Substitutions in a minibinder against a Fusobacterium DUF1007 family protein

Target, a DUF1007 family protein from Fusobacterium: MKKIMMGMIFYFCFLFQDSLAHPHVFFDTQVSIQIEKKKMEGVEVTLLLDEMNTLLNQKVFRASKEGDVKDKNIVFLKYLYSHIRVFWNGKRIPKQDILFELAMLEEEQLRIDFFVSIDKPIQPKDKLSISFYDTDYYYTYDYNKSSFHLNGLEKGRWNTRFYTDKGISFYFKTVHPDIYEVIFE

Starting binder: SEEQEARIRELAAEITRIATEELPPELGKRFMKNLKYLLDKHASGEISAANAIIILQMLLDEAEEAA

Co-folded model of the target and the binder:
């Protein structure tokens, strides 16, 4: 292949990637960390799909409060599991412990709730790490430190931090995920 | 509906069978705990019958894969 032809193919591919490079699906993300009697019960995750994709995908979820969810919805929900990254002491919570709870239309946004079951006693120096990202960079999850709520903790000893993990990269190594971390004392 | 509640019971029974009869004890206990959590949420009204069917089908799929 001539050098000029290869250059044009590369440039054309680059242009397509730019037009497809931006995320096309956006979730507002809220997280409630559930603790009871010094046990880490799990993490409640609430995802609010953007209004445009809600409009386009209402039929997939049968946007009714009591509607049936079809097999396509199950595939979609399982796809979301891969973006939910919860670690307890460095071990990722497996997909069978990510429990879908709710899909409903809430004020023009599709709301999807998951419970990530942990069920572990809390010991000093135990660590919980939470992040949401799609390595294909097609789905984007919007969250910050204030998106995370610790419930059931008495006045106690814990530290939280919110940071970008530059050791994880995707989308041409330009994107890094934000991590919410709790370390119990 | 009564039909949805019957389906929920059928799904729960099959998950219970796999978890107790086909899985290693520790993994089966995880499935039974997750099943109880979901059934309690449904009984409290936090999970609708329609959603409970979807949820339990997904849990059943995971149980079958693990078996």
């Amino acid at each position: 292949m001539k050098k000029i032809m290869m250059g044009m193919i590369f440039y054309f591919c680059f242009l397509f990637q730019d037009s497809l490079a931006h995320p096309h699906v956006f979730f507002d993300t809220q997280v409630s960390i559930q603790i009871e009697k010094k046990k880490m019960e799990g993490v409640e995750v609430t995802l609010l799909l953007d209004e445009m994709n809600t409009l386009l995908n209402q039929k997939v979820f049968r946007a009714s409060k009591e509607g049936d969810v079809k097999d396509k919805n199950i595939v979609f929900l399982k796809y979301l599991y891969s973006h939910i990254r919860v670690f307890w002491n460095g071990k990722r919570i497996p997909k069978q412990d990510i429990l879908f709870e709710l899909a409903m239309l809430e004020e023009e946004q599709l709301r999807i709730d998951f419970f990530v079951s942990i069920d572990k006693p809390i010991q000093p120096k135990d660590k919980l790490s939470i992040s949401f990202y799609d390595t294909d960079y097609y789905y984007t999850y919007d969250y910050n430190k204030s998106s995370f709520h610790l419930n059931g903790l008495e006045k106690g000893r814990w530290n939280t931090r919110f940071y970008t993990d530059k050791g994880i990269s995707f989308y041409f190594k330009t994107v890094h995920p934000d991590i919410y971390e709790v370390i119990f004392e | 509906s009564e039909e949805q509640e019957a389906r929920i019971r059928e799904l729960a029974a099959e998950i219970t069978r796999i978890a107790t009869e086909e899985l290693p004890p520790e993994l089966g206990k995880r499935f039974m705990k997750n099943l109880k959590y979901l059934l309690d949420k449904h009984a409290s009204g936090e999970i609708s019958a329609a959603n409970a069917i979807i949820i339990l089908q997904m849990l059943l799929d995971e149980a079958e894969e693990a078996a």

All structures and binding outcomes here were predicted by computation, and none was measured.

1. The first step changed L to W at position 38, in binder helix 2, where leucine had rested against target L99. The variant came out far behind the starting design in the prediction. It could not be placed reliably on the target, perhaps because the indole ring was too bulky for the space.

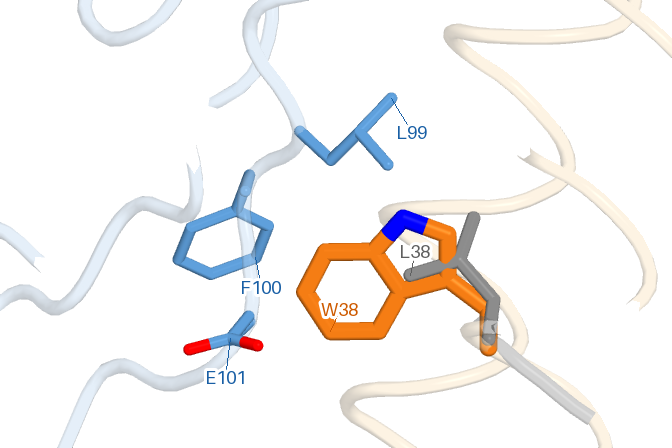
L to W at position 38, overlaid on the earlier pose, with the old side chain gray, the new one orange and target L99, F100 and E101 blue. Only one of the repeated predictions is pictured each time, with dashes for its possible hydrogen bonds; only those that persist from model to model count as bonds in the text.

2. E to L at position 65, in binder helix 3, replaced a glutamate that formed a salt bridge with target K95. Predicted binding was about unchanged, and E65 stayed. Leucine found no lasting partner, which suggested that the bridge contributed little.

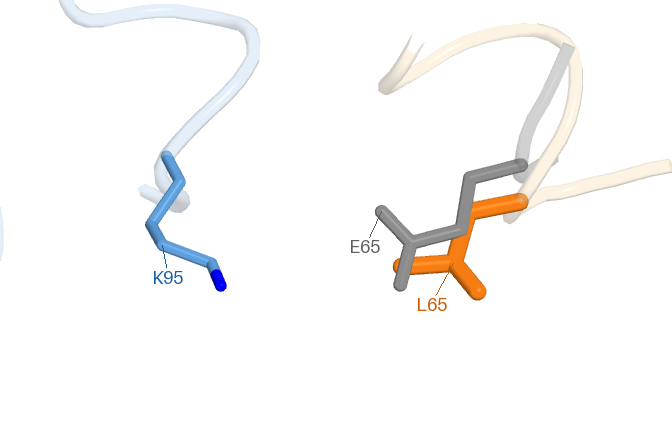
E to L at position 65, with target K95.

3. Y to K at position 37, in helix 2, removed a tyrosine that lay against target L99 and F115 and hydrogen-bonded to E101. This variant was expected to be a much weaker binder. No dependable complex emerged; lysine might have paired with the glutamate, but probably could not cover the hydrophobic surface as the ring had.

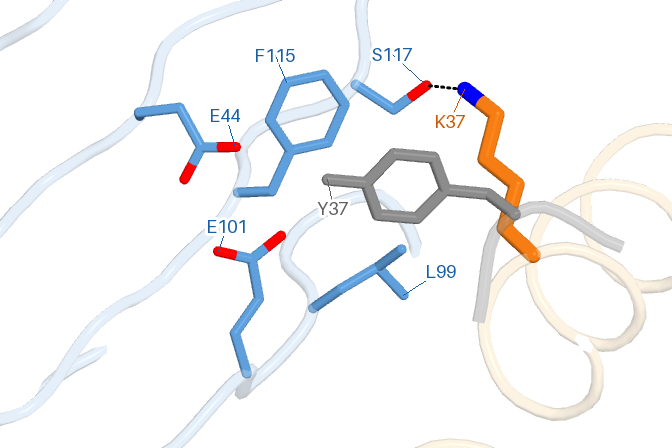
Y to K at position 37, with target L99, E101 and F115.

4. E to Y at position 65 again replaced the partner of target K95. The prediction put it about level with the running best, and it was not kept. Like leucine, tyrosine made no persistent contact, consistent with a tolerant position at the interface edge. Binder M58 also lost contact with target F100.

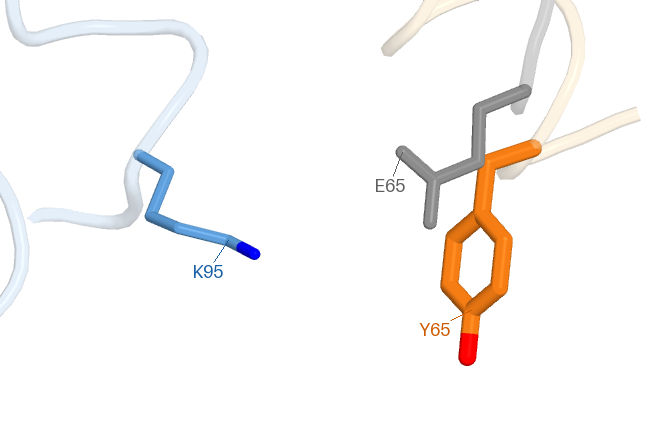
E to Y at position 65, with target K95.

5. L to M at position 59 altered a helix 3 residue that only grazed target Q96 and L99. The variant came out behind in the prediction, and its placement was uncertain. Such slight contacts did not explain the loss, though leucine may have supported the binder's own fold.

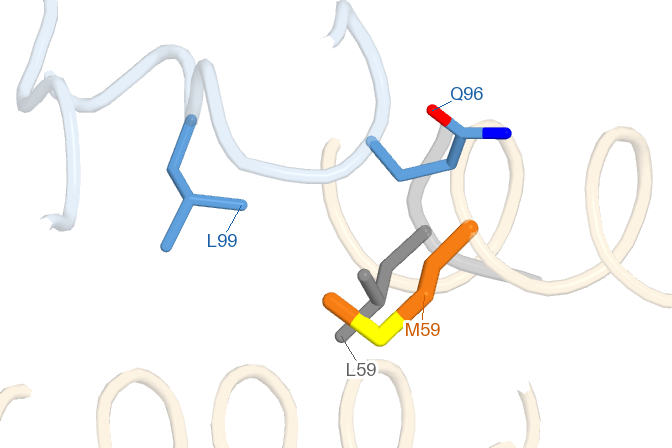
L to M at position 59, with target Q96 and L99.

6. P to D at position 24 fell in a binder loop, at a residue with no regular target contact. Expected binding stayed about the same, and proline was retained. Aspartate did not engage the target either, which probably explained the indifference. As in step 4, binder M58 lost target F100 without evident cost.

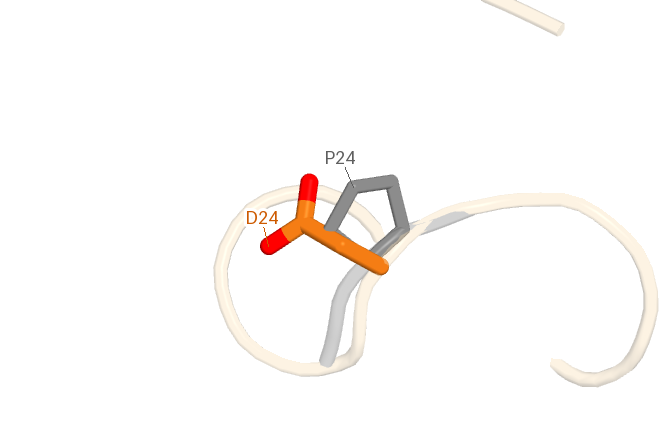
P to D at position 24, with no target residue near enough to show.

7. R to E at position 30 reversed a charge in helix 2. Arginine had formed a salt bridge with target D97 and hydrogen bonds to the backbone of S117 and I118. The result was expected to be a far weaker binder, and no convincing pose was found. Glutamate could not donate those hydrogen bonds and was probably repelled by target D97.

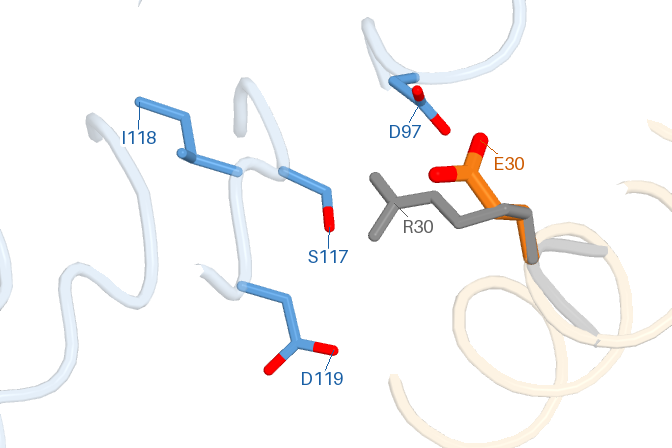
R to E at position 30, overlaid on the earlier pose, with target D97, S117, I118 and D119.

8. K to Y at position 33, in helix 2, replaced a lysine that touched target D119 and formed a salt bridge with it, but also sat near the positive target K39. The variant came out ahead in the prediction and became the running best. Y33 still lay against target D119 and added a hydrogen bond to E41. That bond and relief from charge repulsion plausibly outweighed the lost bridge.

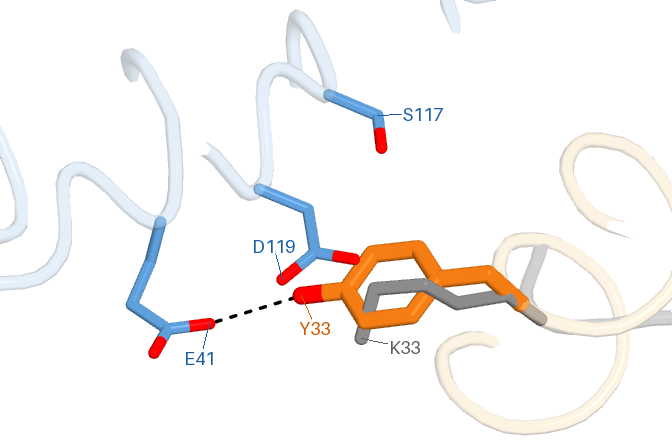
K to Y at position 33, with target E41, S117 and D119.

9. I to R at position 54, in helix 3, changed a residue nestled against target V69, K70 and D71. The prediction left it far behind the running best, with no reliable binding arrangement. A long, charged side chain probably suited target V69 poorly and may have been repelled by K70, despite the nearby D71.

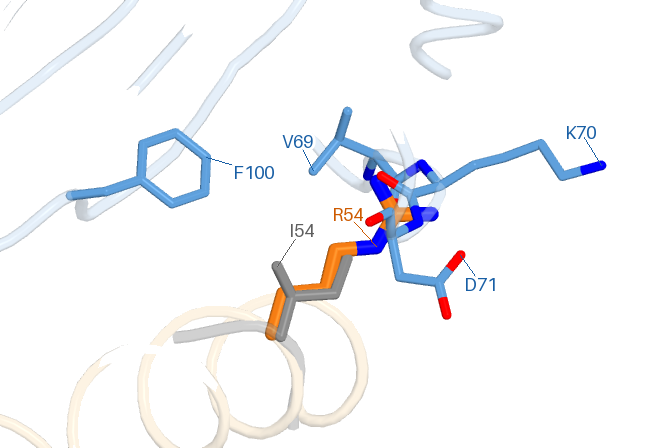
I to R at position 54, overlaid on the earlier pose, with target V69, K70, D71 and F100.

10. E to R at position 62, in helix 3, replaced a glutamate that paired with target K78 and touched K95 and Q96. This design was expected to be a stronger binder and was carried forward. R62 lay against target Q96 and hydrogen-bonded to Y81 and the backbone of Q96 and I98, so its reach and multiple donors were the likely advantage. Binder R30 gained a salt bridge to target D119, and binder Y37 gained a bond to target E44 and packing against E101 in place of L99. Binder F31 and N34 lost their contacts with target Q96.

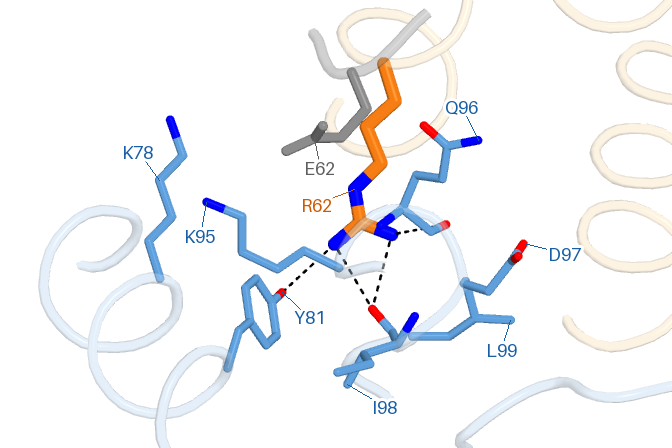
E to R at position 62, with target K78, Y81, K95, Q96 and I98.

11. N to H at position 51, in helix 3, changed an asparagine that hydrogen-bonded to the target backbone at E66, G67 and V69. The variant came out behind in the prediction. Histidine instead met target F100 and L102 and bonded to the E101 backbone, while binder R62 gained a bond to the backbone of target K95. These contacts apparently did not compensate for fitting in a larger side chain.

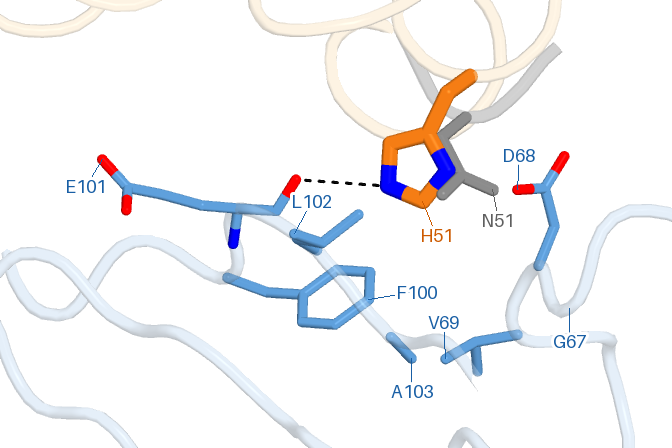
N to H at position 51, with target G67, V69, F100, E101 and L102.

12. R to I at position 62 removed the arginine that bonded to target Y81 and the Q96 and I98 backbone. A much weaker binder was expected. Isoleucine touched target K95 and Q96, but its side chain could make no hydrogen bonds, the probable reason for the drop. Binder R30 also lost its backbone bonds and Y37 its bond to target E44, while binder R7 came near the like-charged target K70. Binder F31 and N34 regained target Q96.

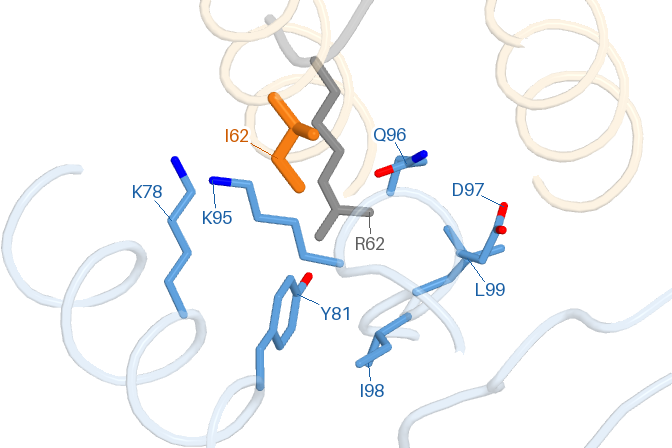
R to I at position 62, with target Y81, K95, Q96 and I98.

13. Y to Q at position 33 replaced the tyrosine that bonded to target E41 and leaned on D119. This step came out far behind in the prediction. Glutamine made only a hydrogen bond to target D119. Since it too was uncharged, tyrosine's advantage over lysine probably involved its ring packing and reach to target E41, beyond simply removing a charge.

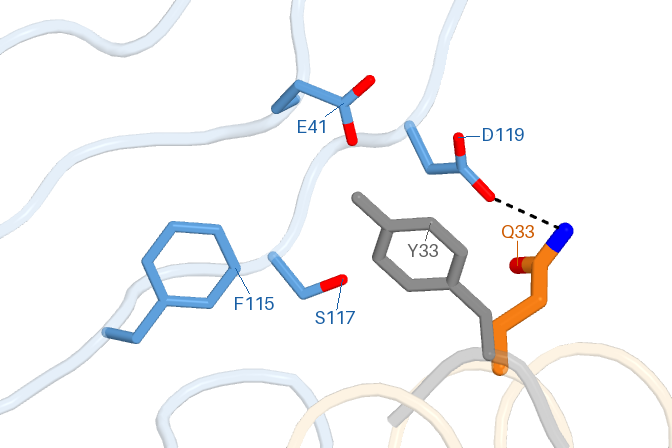
Y to Q at position 33, with target E41 and D119.

14. L to I at position 38 reshaped the side chain resting on target L99. The variant was expected to be a weaker binder. Isoleucine touched the same residue, so the contacts offered no explanation. Together with step 1, the result suggested a site sensitive to shape as well as size.

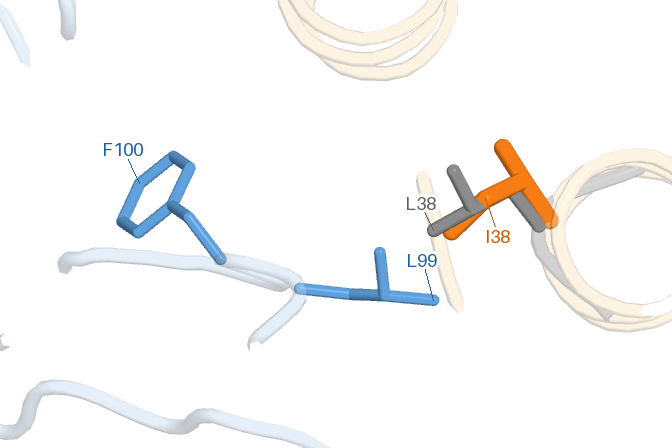
L to I at position 38, with target L99 and F100.

15. K to M at position 41, in helix 2, replaced a lysine that formed salt bridges with target E44 and E101. The substitution came out far behind in the prediction and yielded no trustworthy pose. Methionine offered similar length without the charge, which pointed to a need for a positive group beside these glutamates.

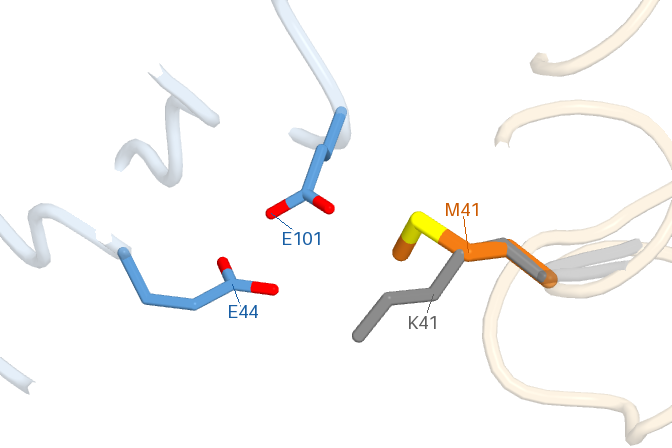
K to M at position 41, overlaid on the earlier pose, with target E44 and E101.

16. I to G at position 55, in helix 3, removed a side chain that pressed against target F100 and E101. The design was expected to be a much stronger binder and became the running best. Glycine only brushed target F100. Binder F31 and N34 recovered their contacts with target Q96, and binder Y33 added a bond to target D119. Hydrogen bonds from binder R30, Y37 and N51 to target I118, E44 and G67, respectively, were lost. Less bulk may have let the helices settle better, although these mixed changes did not explain so large a gain.

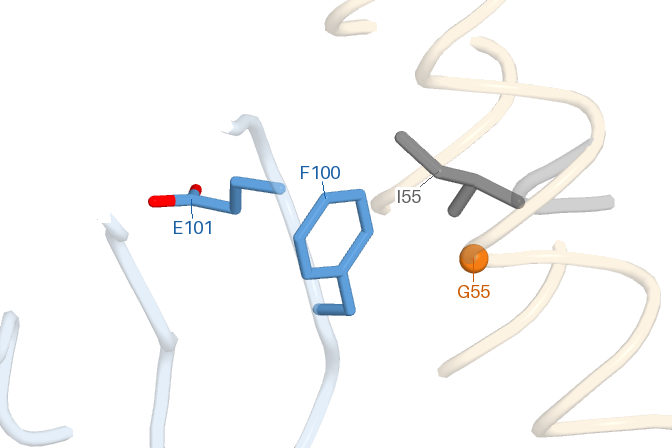
I to G at position 55, with target F100 and E101.

17. N to I at position 51 replaced an asparagine that now lay against target F100 and L102. The variant came out behind in the prediction. Isoleucine touched target F100, E101, L102 and A103, and binder I54 reached target S64, but binder Y33 lost its bond to target E41. As with histidine, more contact along this strand did not help, suggesting that a small polar residue fitted better.

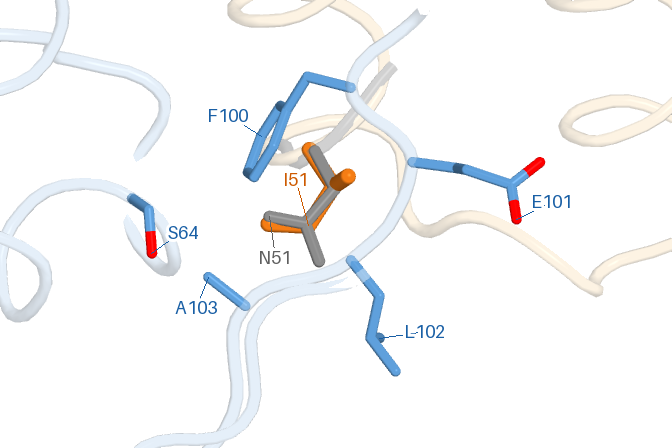
N to I at position 51, with target S64, F100, E101, L102 and A103.

The best design overall came from step 16 and finished far ahead of the start in the prediction, with a confidently modelled interface. It carried K to Y at position 33, I to G at position 55 and E to R at position 62.

Final binder: SEEQEARIRELAAEITRIATEELPPELGKRFMYNLKYLLDKHASGEISAANAIIGLQMLLDRAEEAA

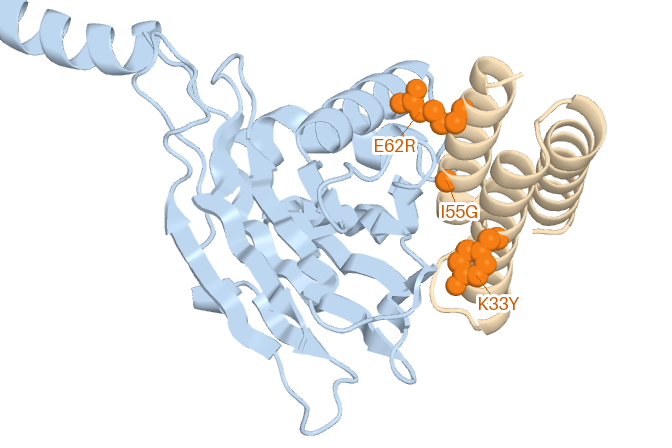
The final complex, with the target pale blue, the binder pale orange and the side chains that differ from the start as orange spheres.

On binder helix 2, the predictions favored positive side chains facing target acids: R30 at target D97 and D119, and K41 at target E101. They also favored tyrosines that combined packing with hydrogen bonding, Y33 at target E41 and D119 and Y37 at target L99, E101 and F115. Leucine was preferred at position 38. Binder N34, never varied, bonded to target Q96, D97 and S117.

On helix 3, the predictions favored small, polar N51, hydrophobic I54 against target V69 and F100, and glycine over isoleucine at position 55. Arginine did best at position 62, although in the final model it lay against target Y81, Q96 and the like-charged K95 without its earlier hydrogen bonds. Binder M58, also never varied, covered target I74, L77, Y81 and F100. Positions 24 and 65 tolerated the substitutions tried. The changes to avoid were reversing the charge at 30, neutralizing 41, removing the ring at 33 or 37, reshaping the leucine at 38 or 59, enlarging 51, and placing arginine at 54 or isoleucine at 62.